Researcher: The target is the phosphopantetheine-binding protein from Streptomyces sp. MUSC 14.

Target sequence: MNWDKRFEELLREYLPFLGADVPLEDDTDLRVSGLDSLGAVELLGSLEGAYGIHFVDDVLTLDTFATPAALWQTMTRLQQKKAA

Starting minibinder sequence: SRFRRRLIRKYKKEFRDWVNNNDDDAALEIAKEFLERVRKLKKEFPDDEDIFSEAEEEALKVIKEKQ

Predicted structure:
């Protein structure tokens, strides 16, 4: 995935067990890296603010927070809904 | 958001399990952290205030019990 630097910096704020020198990869396990259920709520809010998006219930599942690729794909879908 | 409410209910269960399986000092520390995070989220998501208020009460109960 070709996510931007802002996405990676925000996501790392919620991954306390992922070392700063460890690359964030498409298949990085976010739960193992320290993202708990409350952290997922906090992360959603941060992403909404940073990207000007609104996460509707229809696009969200627990799998959305499994990996960075899954989360980025969900964000890309929401950003594309703004197309004229 | 129904998904946000689902996540908060899921965390409340995780919190209860943690408190039940750890000593009082550890439980107190986690409860204080949970309270601080919930209060911040409560301000951020006013449409979900009721579920956050319930979570806040659970954290405060543990803090009272373990102090």
């Amino acid at each position: 995935m070709n996510w931007d630097k802002r996405f990676e910096e925000l996501l790392r704020e919620y991954l306390p067990f992922l070392g700063a020198d460890v690359p964030l990869e498409d298949d990085t396990d976010l739960r193992v890296s320290g993202l708990d259920s409350l952290g997922a709520v906090e992360l959603l809010g941060s992403l909404e603010g940073a990207y000007g998006i609104h996460f509707v219930d229809d696009v969200l599942t627990l799998d959305t927070f499994a990996t960075p690729a899954a989360l980025w794909q969900t964000m890309t879908r929401l950003q594309q809904k703004k197309a004229a | 958001s129904r998904f946000r409410r689902r996540l908060i209910r899921k965390y409340k269960k995780e919190f209860r399990d943690w408190v039940n399986n750890n000593d009082d000092d550890a439980a107190l520390e986690i409860a204080k952290e949970f309270l601080e995070r919930v209060r911040k989220l409560k301000k951020e998501f006013p449409d979900d205030e009721d579920i956050f208020s319930e979570a806040e009460e659970e954290a405060l109960k543990v803090i009272k019990e373990k102090q």

Modeller: All structures and binding effects here are computed, not measured, and may be mistaken.

Researcher: How should the binder variant L7Y+L41N rank against the starting design?

Modeller: Far below it in predicted binding. Binder positions 7 and 41 both lose target V41, although Y7 reaches target S37 and F65, and N41 hydrogen-bonds to target E42. Those gains apparently cannot replace the leucines' hydrophobic packing. The start remains the running best.

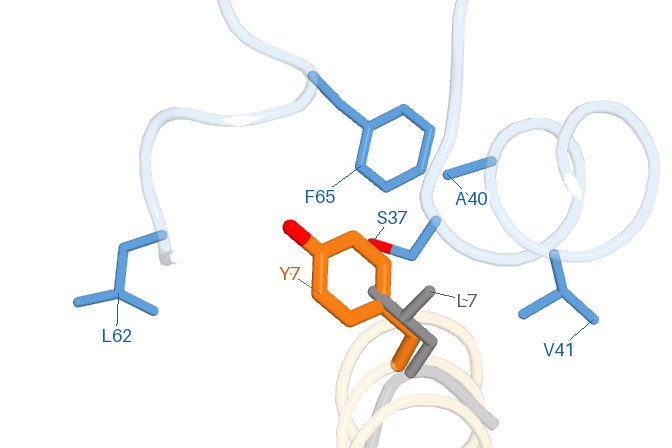
L7Y, with the old side chain gray, the new one orange, and target S37, A40, V41, L62 and F65 blue. Only one of the repeated predictions is pictured each time, with dashes for its possible hydrogen bonds; the text follows the consensus of the predictions, so the two can differ.

Researcher: If the running best acquires I8V+R37L, which way would binding move?

Modeller: Most likely far downward. Binder I8 rests against target V41, and R37 forms salt bridges with target D36 and E42, which leucine cannot do. The variant has no reliable pose, so blaming the lost charge is only an inference.

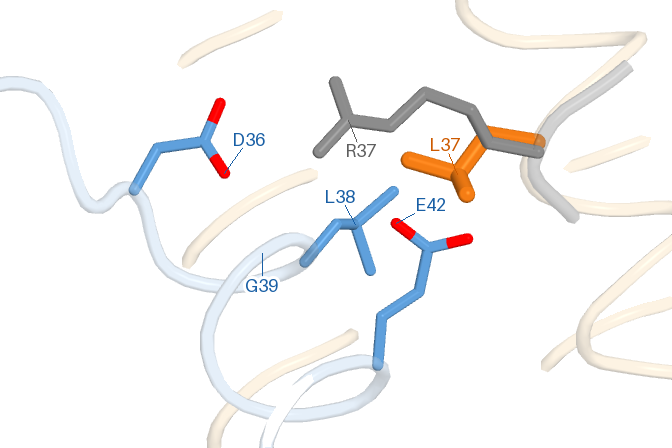
R37L beside target D36, L38, G39 and E42.

Researcher: Does F3K+I8K impair binding?

Modeller: Yes, severely, the prediction says. Binder F3 nestles among target L60, T61, L62 and F65, while I8 covers target V41. Burying lysines on these largely nonpolar surfaces is probably costly, though the variant's placement is too uncertain to show new contacts.

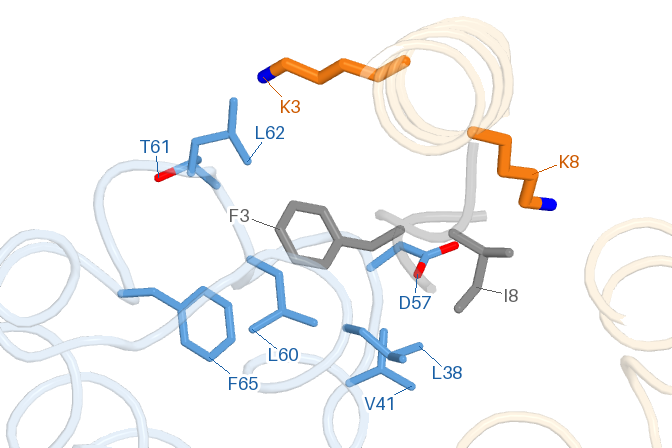
F3K+I8K laid onto the earlier design's pose, with target L38, V41, D57, L60, T61, L62 and F65.

Researcher: Is R6F+R37E expected to enhance or reduce affinity?

Modeller: It is expected to reduce it greatly. Binder F6 touches target L62 as arginine did, but E37 gives up the salt bridges and puts a negative charge near target E42. That reversal is the likelier cause.

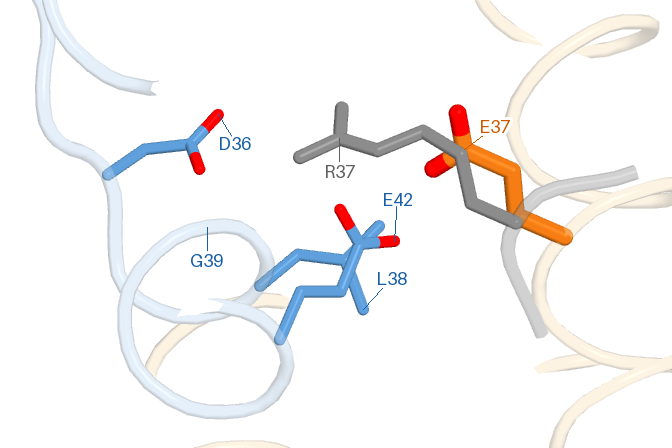
R37E with target D36, L38, G39 and E42.

Researcher: Where should R4A+L7F rank against the running best?

Modeller: Far below it, as modelled. Binder A4 only grazes target V41, which arginine lay against. F7 leaves that valine for target S37 and L62, and binder I8 loses it too. New contacts from binder F45 to target V41 and L44 seem insufficient compensation.

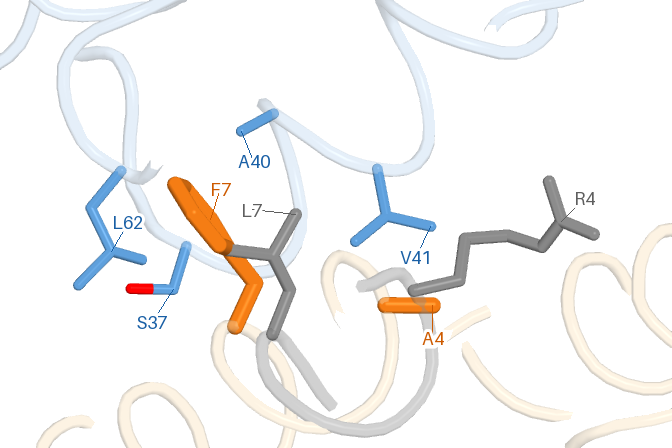
R4A+L7F near target S37, A40, V41 and L62.

Researcher: Suppose the running best takes on Y11L+L41V. Where does binding go?

Modeller: Steeply down, in the prediction. Both side chains shrink: binder position 11 loses target D36, and binder position 41 loses target V41. Binder F34 also parts from target L38, suggesting a looser fit around this target helix.

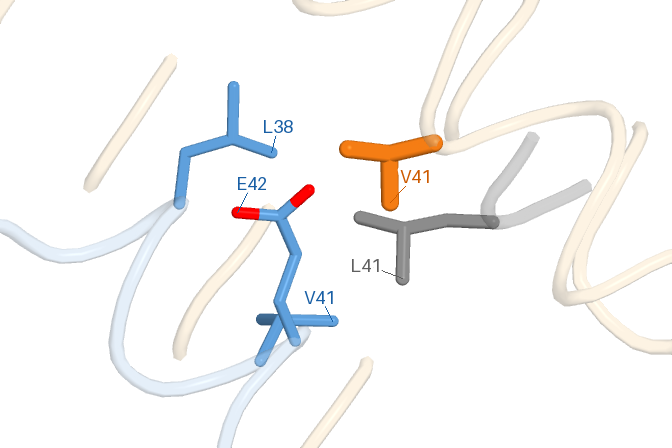
Binder L41V facing target L38, V41 and E42.

Researcher: Does L7F+L41N weaken binding?

Modeller: Yes, predicted binding is weaker. Binder F7 adds target S37, L62 and F65, and N41 hydrogen-bonds to target E42, but both abandon target V41, as does binder I8. As in the first round, new contacts seem a poor trade for the original grip on that valine.

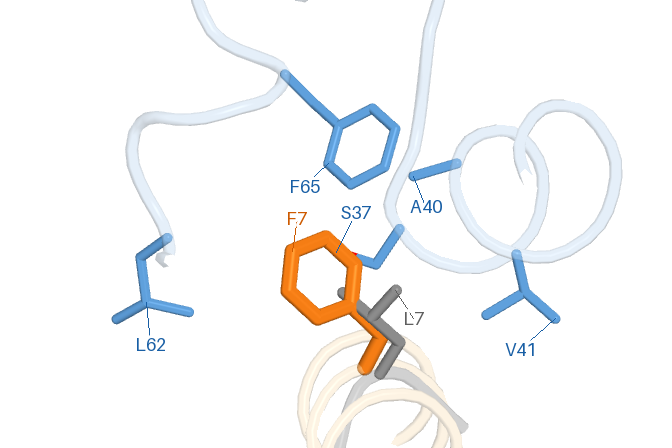
L7F among target S37, A40, V41, L62 and F65.

Researcher: Should F3Y+Y11L raise or lower affinity?

Modeller: It is expected to lower it. Binder Y3 keeps the backbone hydrogen bond to target D57 but loses target L62. Target D36 loses both its contact with binder position 11 and its salt bridge with binder R37. Either replacement could be responsible.

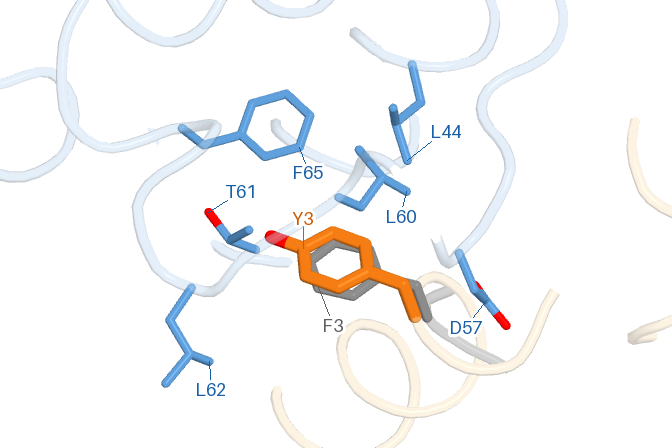
F3Y with target L44, D57, L60, T61, L62 and F65.

Researcher: How does R2E+F3K compare with the running best?

Modeller: It ranks far below in predicted binding, with no dependable pose. Binder R2 bonds to target D57 through the backbone, so glutamate could bring like charges together, while K3 removes the ring that fills the hydrophobic patch. Both explanations are tentative.

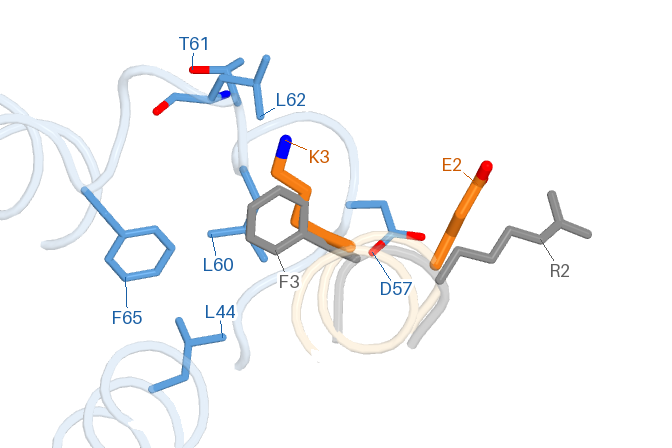
R2E+F3K with target L44, D57, L60, T61, L62 and F65.

Researcher: With R6M+E58L added, which direction would binding take?

Modeller: Upward, the prediction suggests, and both replacements enter the running best. Binder M6 keeps arginine's contact with target L62, and an uncharged, greasy chain may suit that leucine better. Binder R37 also gains packing against target E42. Binder position 58 has no stable target contact before or after, but its contribution cannot be separated out.

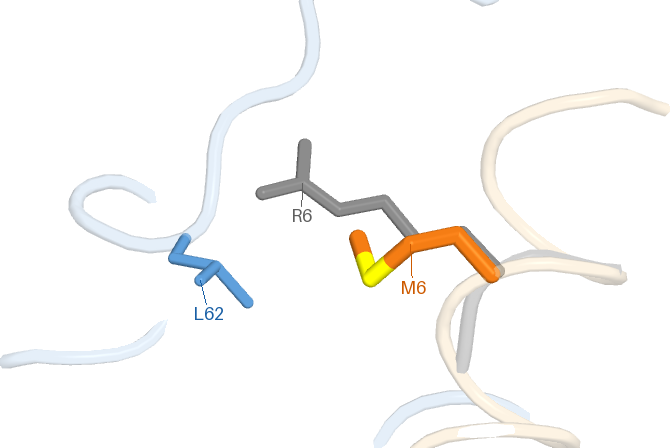
R6M beside target L62.

Researcher: Does L7M+F45Y hurt binding?

Modeller: No, modelled binding stays about the same, and neither replacement is kept. Binder M7 trades target A40 for S37 and L62 while holding target V41, perhaps because methionine flexes where rings cannot. Binder position 45 only skims the target either way.

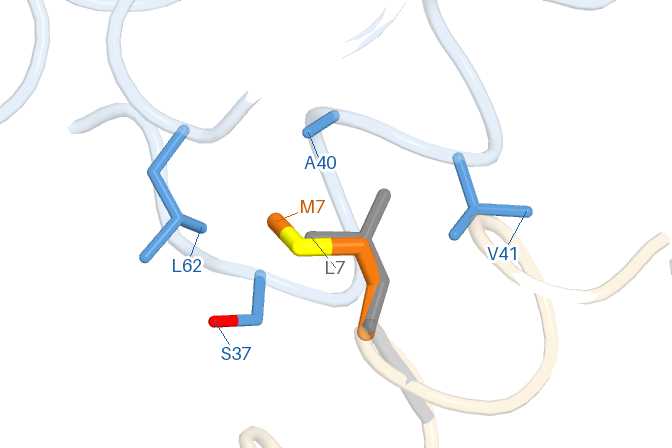
L7M near target S37, A40, V41 and L62.

Researcher: Would you expect E14A+R37K to strengthen or weaken affinity?

Modeller: It is expected to weaken it sharply. Alanine cannot reproduce binder E14's hydrogen bonds to target S37. Lysine retains the charge but may span target D36 and E42 less well than arginine's broad tip. Without a trustworthy pose, the cause stays open.

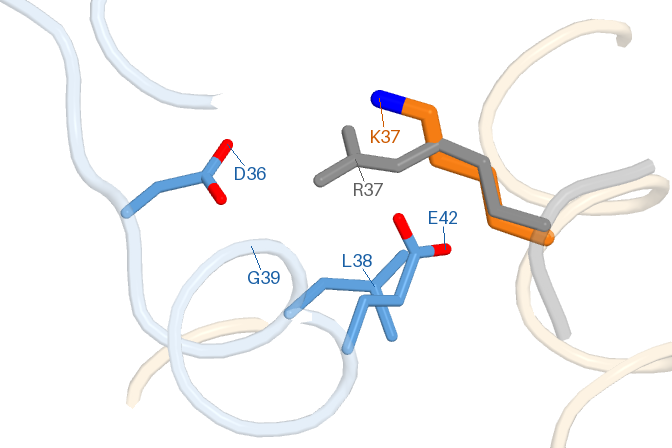
R37K beside target D36, L38, G39 and E42.

Researcher: Where does E14D+E44R stand against the running best?

Modeller: Above it in predicted binding, so both replacements are carried forward. Binder E44 merely brushes target G45, whereas R44 hydrogen-bonds to that glycine's backbone and forms a salt bridge with target E48. The shorter D14 lets go of target S37, which gains backbone hydrogen bonds with binder L7 and Y11. The new charge pair plausibly helps, though neither replacement is tried alone.

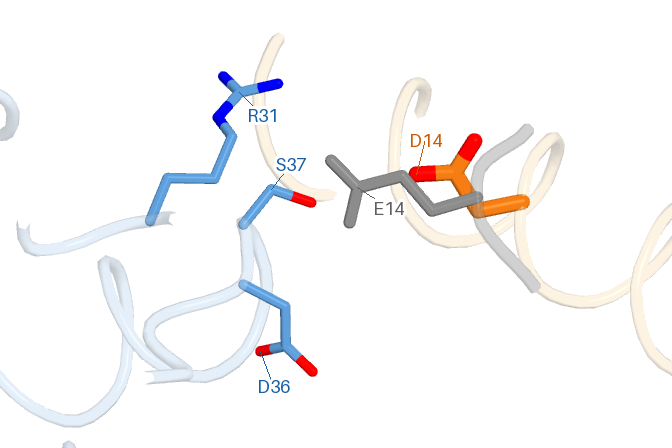
E14D with target R31, D36 and S37.

Researcher: If I8M+F45Y goes in next, which way does binding shift?

Modeller: Downward, by the prediction. Binder M8 moves from target V41 to L38, and Y45 exchanges packing against target V41 and G45 for a hydrogen bond to target E48. The backbone bonds to target S37 also vanish. Uncovering the valine may again be costly.

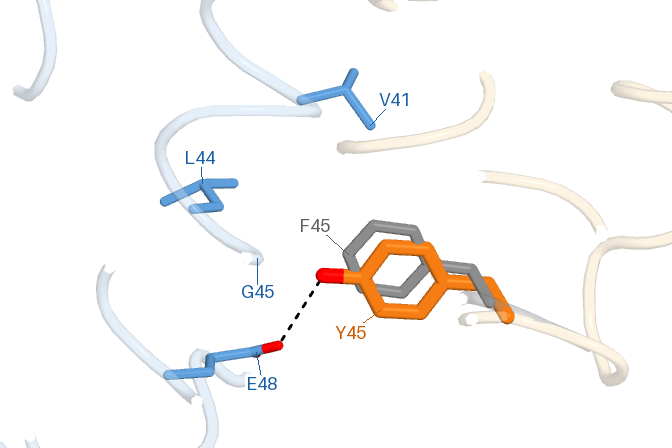
F45Y alongside target V41, L44, G45 and E48.

Researcher: Is binding impaired by R2Y+Y11E?

Modeller: Yes, the computed loss is large. Binder Y2 preserves the backbone bond to target D57. E11 hydrogen-bonds to target S37 but sets a carboxylate beside target D36, where tyrosine used to lie, so repulsion is a reasonable suspect.

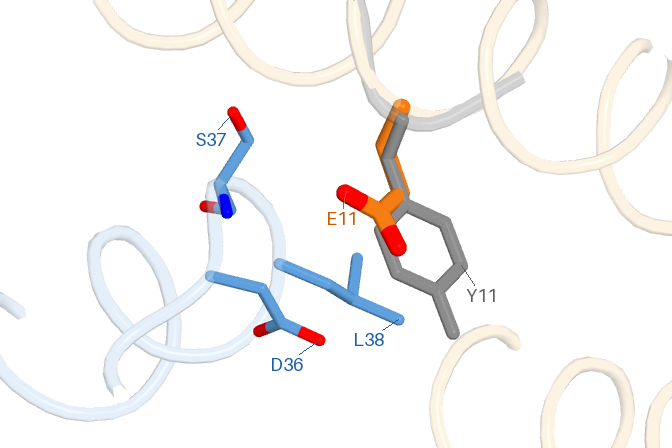
Y11E facing target D36, S37 and L38.

Researcher: Is N22S+A31G likely to enhance affinity or reduce it?

Modeller: It is expected to do neither. Binder position 22, in a loop, and position 31, in the second helix, make no lasting target contact before or after. The running best is unchanged.

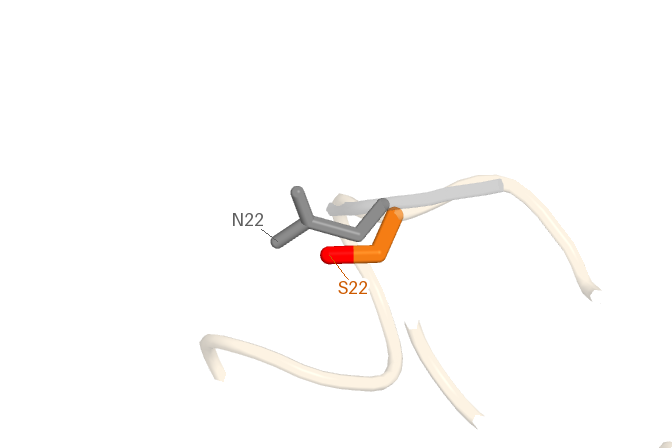
N22S, with no target residue close enough to draw.

Researcher: How should R2P+K10E be ranked?

Modeller: Below the running best in modelled binding. Proline has no backbone amide hydrogen, which probably explains why binder position 2 loses its bond to target D57. Binder E10 adds a hydrogen bond to the existing contact with target S37, without rescuing the pair.

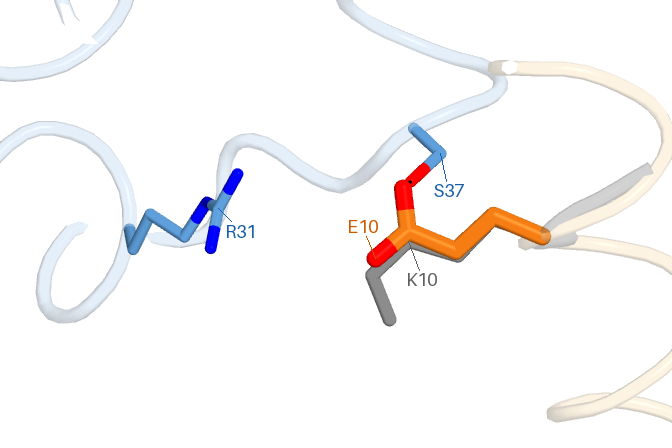
K10E near target R31 and S37.

Researcher: Were the running best to acquire F3K+K10L, where would binding head?

Modeller: Far downward, most likely, and the predicted pose shifts. Binder K3 touches target D57 and L60 but loses target T61, L62 and F65, while L10 scarcely reaches lysine's former partner, target S37. Every variant containing F3K fares badly, pointing to a need for hydrophobic bulk there.

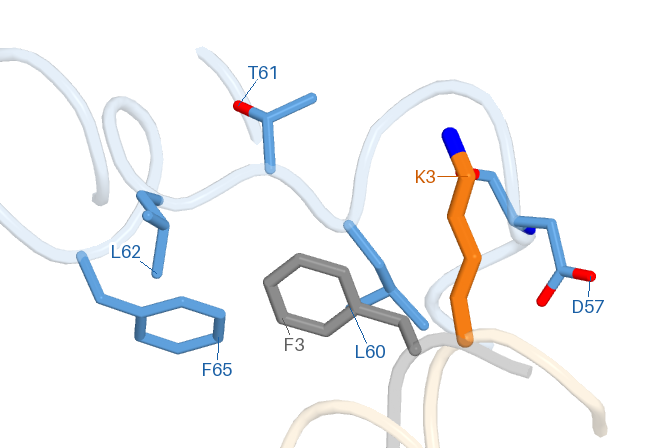
F3K with target D57, L60, T61, L62 and F65.

Researcher: Does R2G+R4E compromise binding?

Modeller: Yes, heavily, as predicted. Binder G2 retains the backbone bond to target D57, but E4 leaves target V41 and sits near target E48, which loses its salt bridge with binder R44. Another acid seems unwelcome here.

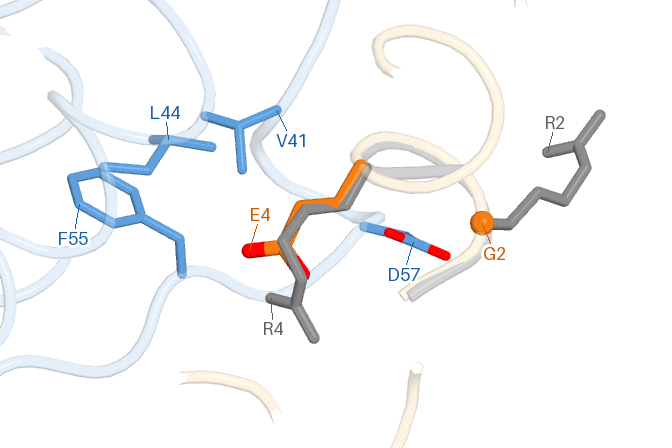
R2G+R4E near target V41, L44, F55 and D57.

Researcher: Which design is best overall?

Modeller: The one carrying R6M+E14D+E44R+E58L, predicted to bind far better than the start, with a confidently modelled interface.

Final sequence: SRFRRMLIRKYKKDFRDWVNNNDDDAALEIAKEFLERVRKLKKRFPDDEDIFSEAEELALKVIKEKQ

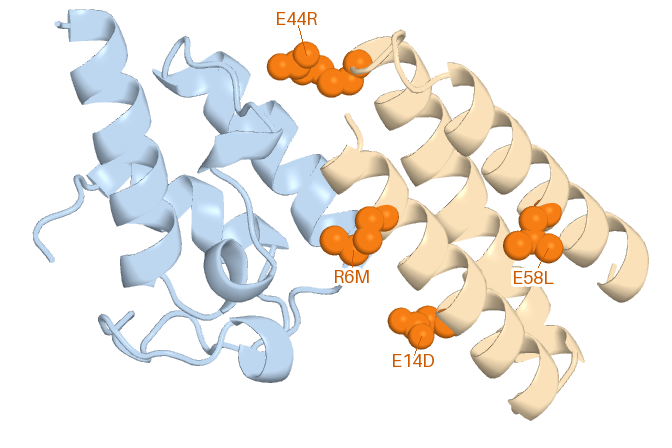
The final complex, with the target pale blue, the binder pale orange and side chains that differ from the start as orange spheres.

Researcher: What does this target want from a binder?

Modeller: Since replacements come in pairs, individual roles are inferred, but the predictions favor a hydrophobic centre with positive charges at its edge. Binder F3 fills the patch of target L60, T61, L62 and F65, with M6 alongside. Binder L7, I8, L41 and F45 surround target V41, and methionine appears tolerable at position 7. Aromatic Y11 and F34 on the binder cover target L38.

At the edge, they favor arginine at binder position 37, against target D36 and E42, and at 44, against target E48. The backbone at binder positions 2 and 3 should stay able to hydrogen-bond to target D57.

On the binder, they disfavor proline at 2, lysine at 3, aromatic rings at 7, smaller side chains at 11 and 41, and acids at 4, 11 or 37, where they would face the target's own carboxylates.